The target was a response regulator transcription factor from Betaproteobacteria.

Target sequence: MSETAPRLLIVEDDDNYRTTLARAMTRRAFEVRTAATPAEALSEGGDFEPEYVILDLNLSGQSGLNLITPLLERSPGARIVVLTGYASIQTTVAAMRLGACHYLPKPANITDIVQALTEDRIEIDSEVGSDQLSVRHLEWEYIQRKLAEHHGNISATAKALKMHRRTLQRKLAKKRPPAQDNFTE

Starting minibinder sequence: QSPLERIFERFERLLERLLREVADRDDDDDDDDDDEEARAGLKQYVIQVMIRYLNRQVRAYRRAQ

Computed backbone of the complex, before any changes:
Amino acid sequence: MSETAPRLLIVEDDDNYRTTLARAMTRRAFEVRTAATPAEALSEGGDFEPEYVILDLNLSGQSGLNLITPLLERSPGARIVVLTGYASIQTTVAAMRLGACHYLPKPANITDIVQALTEDRIEIDSEVGSDQLSVRHLEWEYIQRKLAEHHGNISATAKALKMHRRTLQRKLAKKRPPAQDNFTE
Amino acid sequence: QSPLERIFERFERLLERLLREVADRDDDDDDDDDDEEARAGLKQYVIQVMIRYLNRQVRAYRRAQ
Repeated sequence: MSETAPRLLIVEDDDNYRTTLARAMTRRAFEVRTAATPAEALSEGGDFEPEYVILDLNLSGQSGLNLITPLLERSPGARIVVLTGYASIQTTVAAMRLGACHYLPKPANITDIVQALTEDRIEIDSEVGSDQLSVRHLEWEYIQRKLAEHHGNISATAKALKMHRRTLQRKLAKKRPPAQDNFTE
Repeated sequence: QSPLERIFERFERLLERLLREVADRDDDDDDDDDDEEARAGLKQYVIQVMIRYLNRQVRAYRRAQ
């Protein structure tokens, strides 16, 4: 008896991105409506009763954060996925506290958006250890990621990291794996 | 207090600690004239990693419900 297409509301002020995303999600068998403004989103929330929402927190300088509570009041089971820029970390945390179920940084590819909306499988992710996080470890990973992006080129990597080449070389020379026994114990 | 609220509290404490550590990483071997921009890049990376961590924790909790 679940033969109806899942209802998706896309709240995004950028006309091109909103249209592109709506078309892509329609091809994925969603029944899609869109809103460019908070007022449109609240109107559609009442009339359409979306089961899924893609919500941009920055809507032409207005905060999409204020939409989460009223959208959930109209559709309590709605799954809200937030699209955000990294500069909006505090608002992303606030959105999650208000009941948004996932976030994705912009730009987000369609596959990641569908997975975040549907949550069909448990993502097994060993990207970050659960025992300890340290800035020393994260800095090392960040530097290594940049170095790989630049194929080992020290000068290009230093430029991408916004540091002097000499500074990067010192960090690479000082970086020995932290006592590996400490992380395993 | 709910288990979900404990996840957010742990996340906020950990993020605050990591960002403070990034801000306090002026040490003897760094030149002062480019630290601000390099520190901003590291800060962005730390935030990105922490957002992925939070997503994992929240998804794991919601799956168990």

All structures and binding outcomes described here came from computation rather than experiment.

## Candidate 1

The starting design, the initial baseline, received Glu21 to Trp (helix 1) and Leu42 to Phe (helix 2). Glu21 had touched target Val135, and Leu42 target Glu139 and Tyr142. Predicted affinity fell, and the baseline was kept. Trp21 retained its partner and Phe42 added target Val135 and Leu138, but binder Arg17 lost its hydrogen bond to the target Leu133 backbone. The larger rings may have disturbed nearby packing.

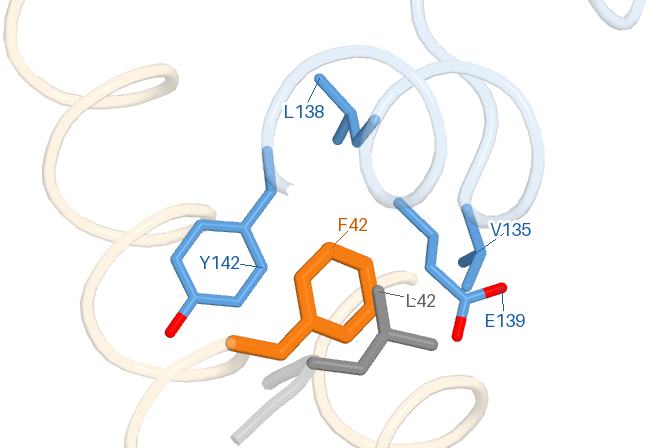
Leu42 to Phe, with the old side chain gray, the new one orange, and target Val135, Leu138, Glu139 and Tyr142 blue. Dashes in these pictures mark polar contacts in a single prediction; some don't hold up in repeat predictions, and the text doesn't count them.

## Candidate 2

Helix 2 received Ala38 to Ile and Arg56 to Tyr. Ala38 had touched target Met163, while Arg56 lacked a stable partner. The pair was predicted to be affinity-neutral and was not adopted. Ile38 still met target Met163 and Tyr56 reached target Ile124, but the added nonpolar surface apparently offered little.

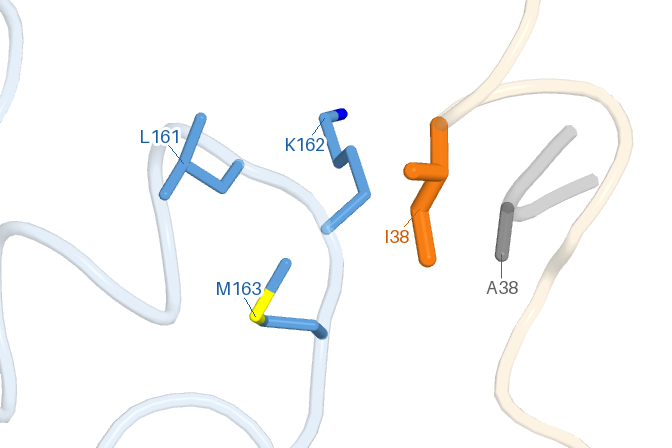
Ala38 to Ile, with target Leu161, Lys162 and Met163.

## Candidate 3

Asp29 to Ile, in the binder's loop, accompanied Leu42 to Arg. Asp29 had grazed target Arg170 and Lys174, and Leu42 had rested against target Glu139 and Tyr142. According to the structural model, binding decreased greatly, and both substitutions were discarded. The binder could not be placed reliably, so its new contacts were unknown. A charge at a packing position, or loss of an acid near basic residues, could have been responsible.

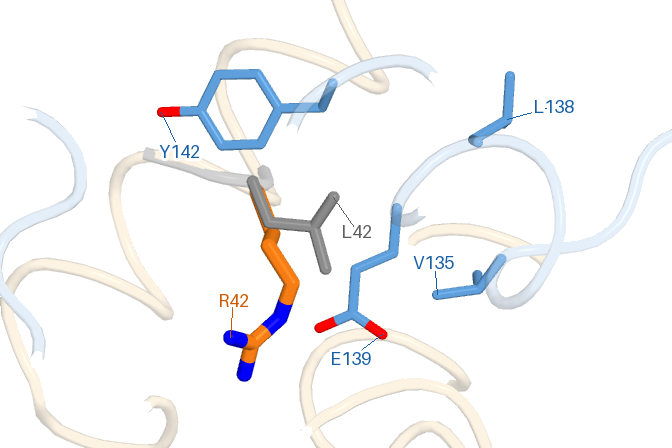
Leu42 to Arg, superimposed on the baseline pose, with target Val135, Leu138, Glu139 and Tyr142.

## Candidate 4

Helix 2 received Asn55 to Val and Arg56 to Ala. Asn55 had only brushed target Cys101, His102 and Tyr103, and Arg56 had no persistent contact. The modelled hold on the target became tighter, and this candidate became the baseline.

The pose shifted, with Val55 settling against target Met96 and His102 and Ala56 skimming target Ile122. Binder Phe11 and Leu54 gained contacts with target Ile89 and Val93, respectively. Valine plausibly suited the methionine surface better than a polar amide, although neither substitution was tested alone.

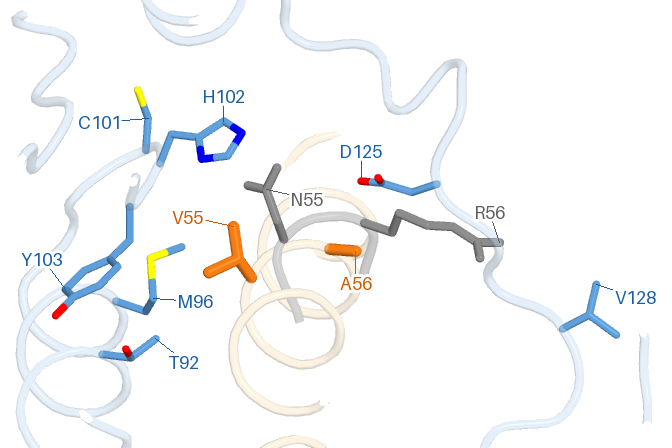
Asn55 to Val and Arg56 to Ala, with target residues including Met96, Cys101, His102 and Tyr103.

## Candidate 5

Tyr45 to Phe and Arg63 to Leu were made in helix 2. Tyr45 had contacted target Leu138, Tyr142 and Arg145, and Arg63 target Asp120. The variant showed essentially unchanged predicted binding and was set aside. Both positions kept their partners, and Phe45 added target Glu141, suggesting that the hydroxyl was dispensable.

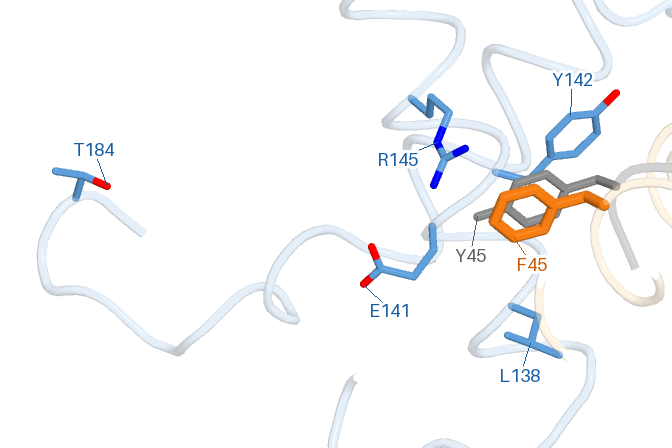
Tyr45 to Phe, with target Leu138, Glu141, Tyr142 and Arg145.

## Candidate 6

Asp31 to Glu (loop) was paired with Arg62 to Leu (helix 2). Asp31 had lightly touched target Arg170, and Arg62 had hydrogen-bonded to the target backbone at Met96 and Ala100. Computed affinity stood below that of the baseline, which was retained. Neither new residue made lasting contact, and binder Glu5 lost its salt bridge to target Arg97. A leucine side chain cannot donate hydrogen bonds, making position 62 the likelier cause.

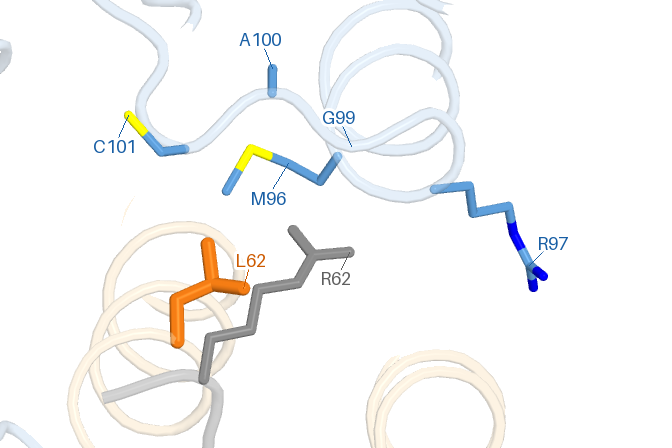
Arg62 to Leu, with target Met96, Arg97, Gly99, Ala100 and Cys101.

## Candidate 7

This candidate combined Glu21 to Arg with Asp34 to Thr (loop). Glu21 had hydrogen-bonded to the target Val135 backbone, and Asp34 to target His164. Predicted affinity stayed about level, so the baseline stood. Arg21 touched target Val135 and formed a salt bridge with target Asp181, whereas Thr34 only skimmed target Thr167 and Lys171. Polar gains and losses may have cancelled.

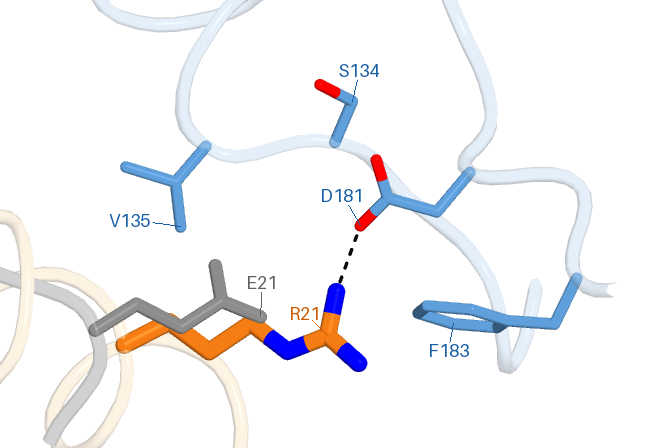
Glu21 to Arg, with target Ser134, Val135, Asp181 and Phe183.

## Candidate 8

Leu14 to Ser (helix 1) accompanied Ile51 to Gln (helix 2). Leu14 had grazed target Ser130 and Leu133, while Ile51 had lain against target Ser88, Ile89, Thr92 and Tyr103. The prediction classed the pair as affinity-neutral, and it was not kept. Ser14 met target Asp131, and Gln51 hydrogen-bonded to target Thr92 and the Ser88 backbone. This partly polar patch seemed able to accommodate an amide.

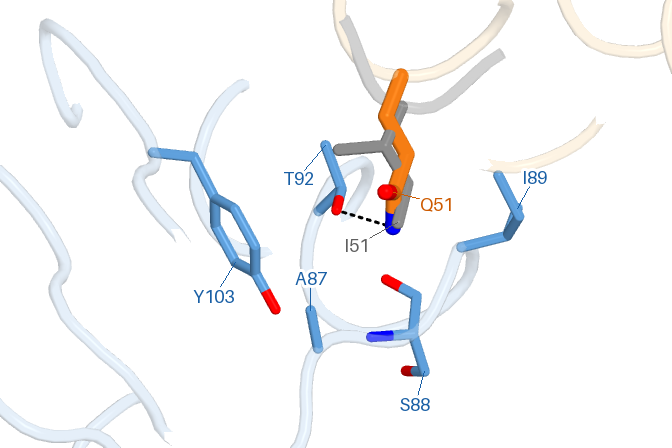
Ile51 to Gln, with target Ala87, Ser88, Ile89, Thr92 and Tyr103.

## Candidate 9

The substitutions were Phe8 to Asp (helix 1) and Leu54 to Tyr (helix 2). Phe8 had covered target Val93, Met96 and Arg97, and Leu54 target Thr92 and Val93. In the model, binding was largely unaffected, and the baseline remained. Asp8 formed a salt bridge with target Arg97 as binder Glu5 lost its own. Tyr54 extended to target Met96, perhaps compensating for the missing ring.

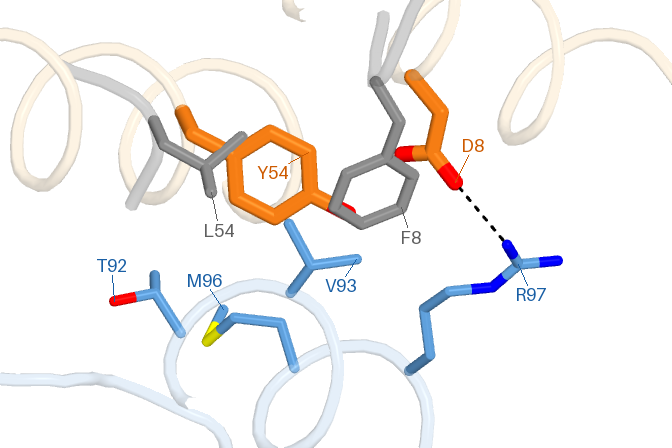
Leu54 to Tyr and Phe8 to Asp, with target Thr92, Val93, Met96 and Arg97.

## Candidate 10

Phe11 to Glu (helix 1) was combined with Ala56 to Ser. Phe11 had contacted target Ile89, and Ala56 had brushed target Ile122. The predicted hold remained much as it was, and neither was carried forward. Glu11 hydrogen-bonded to target Ser130, possibly offsetting lost packing, while Ser56 stayed peripheral.

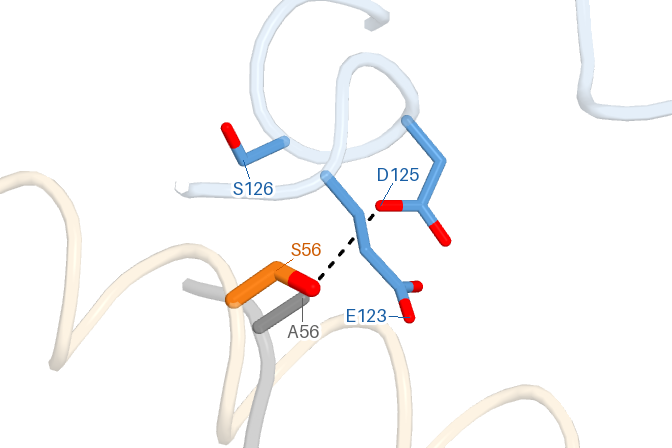
Ala56 to Ser, with target Glu123, Asp125 and Ser126.

## Candidate 11

Helix 2 received Leu42 to Trp and Tyr53 to Leu. Leu42 had lain against target Glu139 and Tyr142, and Tyr53 had no consistent partner. The variant showed much poorer predicted binding and was rejected. Trp42 touched target Val135, Leu138 and Glu139 but not Tyr142, while Leu53 reached target Ile124 and Leu133. The bulky indole may have fitted the leucine site badly.

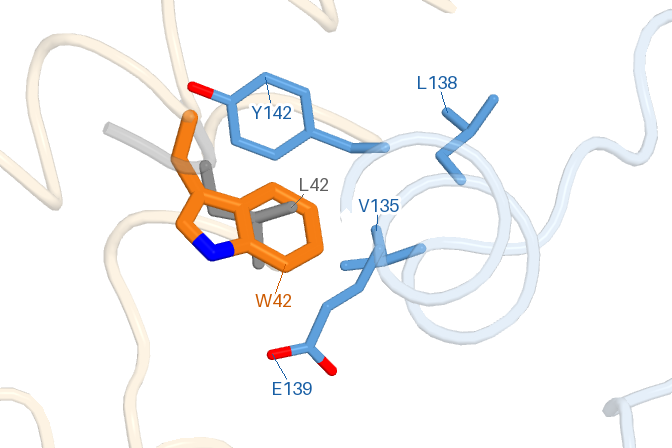
Leu42 to Trp, with target Val135, Leu138, Glu139 and Tyr142.

## Candidate 12

Glu21 to Tyr was paired with Leu42 to Met. Glu21 had engaged target Val135, and Leu42 target Glu139 and Tyr142. Expected affinity stood far below that of the baseline, which was kept. Tyr21 had no stable contact, and Met42 retained only target Tyr142. Binder Val22 and Val46 also lost target Val135 and Leu138, respectively, suggesting that one or both substitutions had loosened the whole patch.

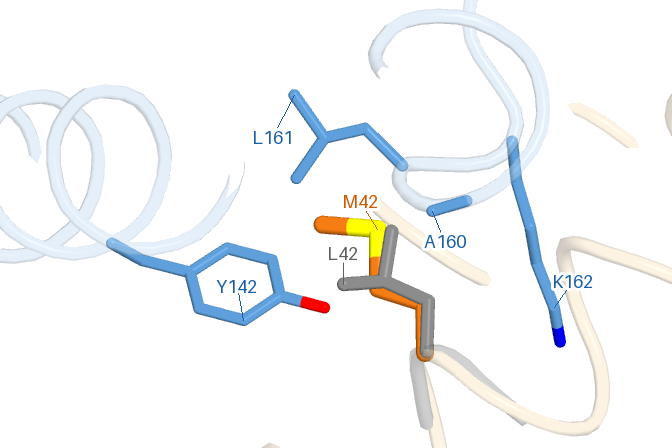
Leu42 to Met, with the baseline superimposed on the new pose, and target Tyr142, Ala160, Leu161 and Lys162.

## Candidate 13

Tyr53 to Leu was combined with Arg63 to Ala. Tyr53 had lacked a regular partner, and Arg63 had touched target Asp120. The pair was computed to be affinity-neutral and was not adopted. Leu53 and Ala63 made only glancing contact with target Leu133 and Ile122, respectively. Tolerance of Leu53 here pointed to Trp42 as the main liability in candidate 11.

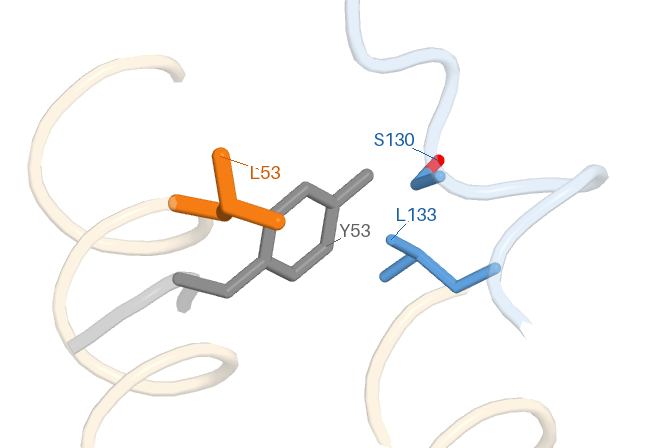
Tyr53 to Leu, with target Ser130 and Leu133.

## Candidate 14

Leu15 to His (helix 1) and Ile47 to Thr (helix 2) replaced residues that had both contacted target Ile89. The model indicated increased binding, and this candidate became the baseline. His15 stayed against target Ile89, Thr47 made no lasting contact, and binder Arg10 gained a hydrogen bond to target Ser130. Other interactions disappeared, including that of binder Phe11 with target Ile89, so the contacts did not readily explain the gain.

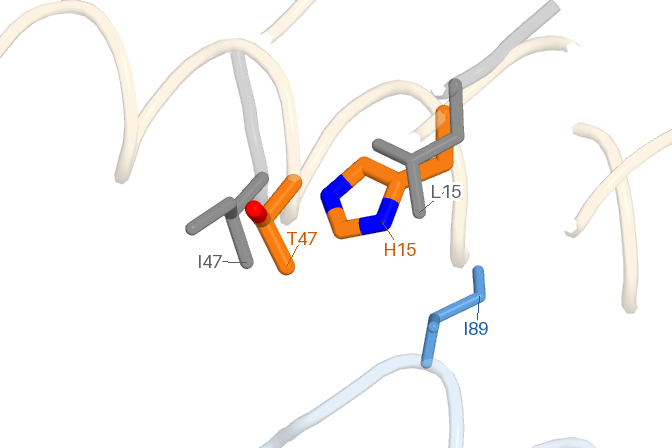
Leu15 to His and Ile47 to Thr, with target Ile89.

## Candidate 15

The loop received Asp29 to Gly and Asp32 to Ala. Asp29 had formed salt bridges with target Arg170, Lys171 and Lys174, while Asp32 had no fixed partner. The modelled hold was about the same, and the baseline was retained. Neither new residue engaged the target steadily. Salt bridges from a presumably flexible, solvated loop may have contributed little.

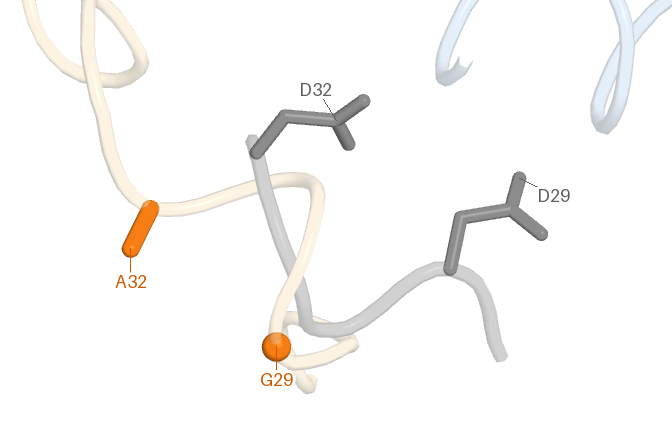
Asp29 to Gly and Asp32 to Ala, with the baseline superimposed on the new pose and no target residue near enough to draw.

## Final design and target preferences

The best design was candidate 14, carrying Leu15 to His, Ile47 to Thr, Asn55 to Val and Arg56 to Ala. Its predicted binding was far better than that of the starting design.

Final sequence: QSPLERIFERFERLHERLLREVADRDDDDDDDDDDEEARAGLKQYVTQVMIRYLVAQVRAYRRAQ

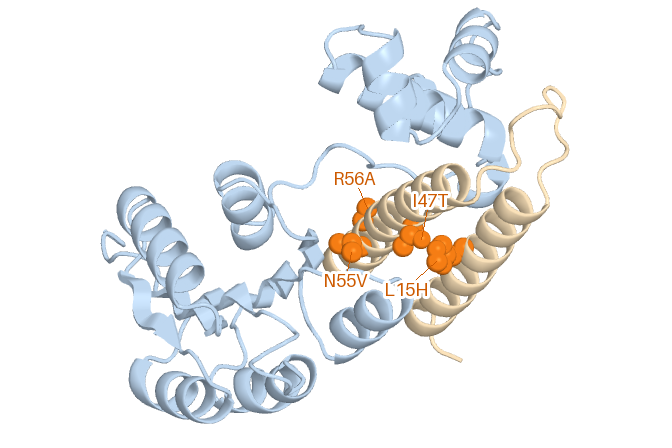
The final complex, with the target pale blue, the binder pale orange and side chains differing from the start as orange spheres.

The predictions favored a binder spanning two target patches. Around target Thr92, Met96 and His102, they favored compact, nonpolar Val55 together with small Ala56, and Arg62 as a hydrogen-bond donor to the target backbone. Near target Ile89, the more polar pair of His15 and Thr47 was preferred. At the second patch, spanning target Val135 to Tyr142, the best model used aliphatic Val22, Leu42, Val46 and Val49, plus an aromatic ring at position 45.

The clearest change to avoid was replacing binder Leu42: candidates with Phe, Arg, Trp or Met there all had weaker predicted binding, although each carried a second substitution. Aromatics at position 21 and loss of Arg62 were also suspect. Polar replacements at binder positions 8, 11, 14 and 51 were tolerated in the pairs tested, and the salt bridges from loop Asp29 appeared dispensable.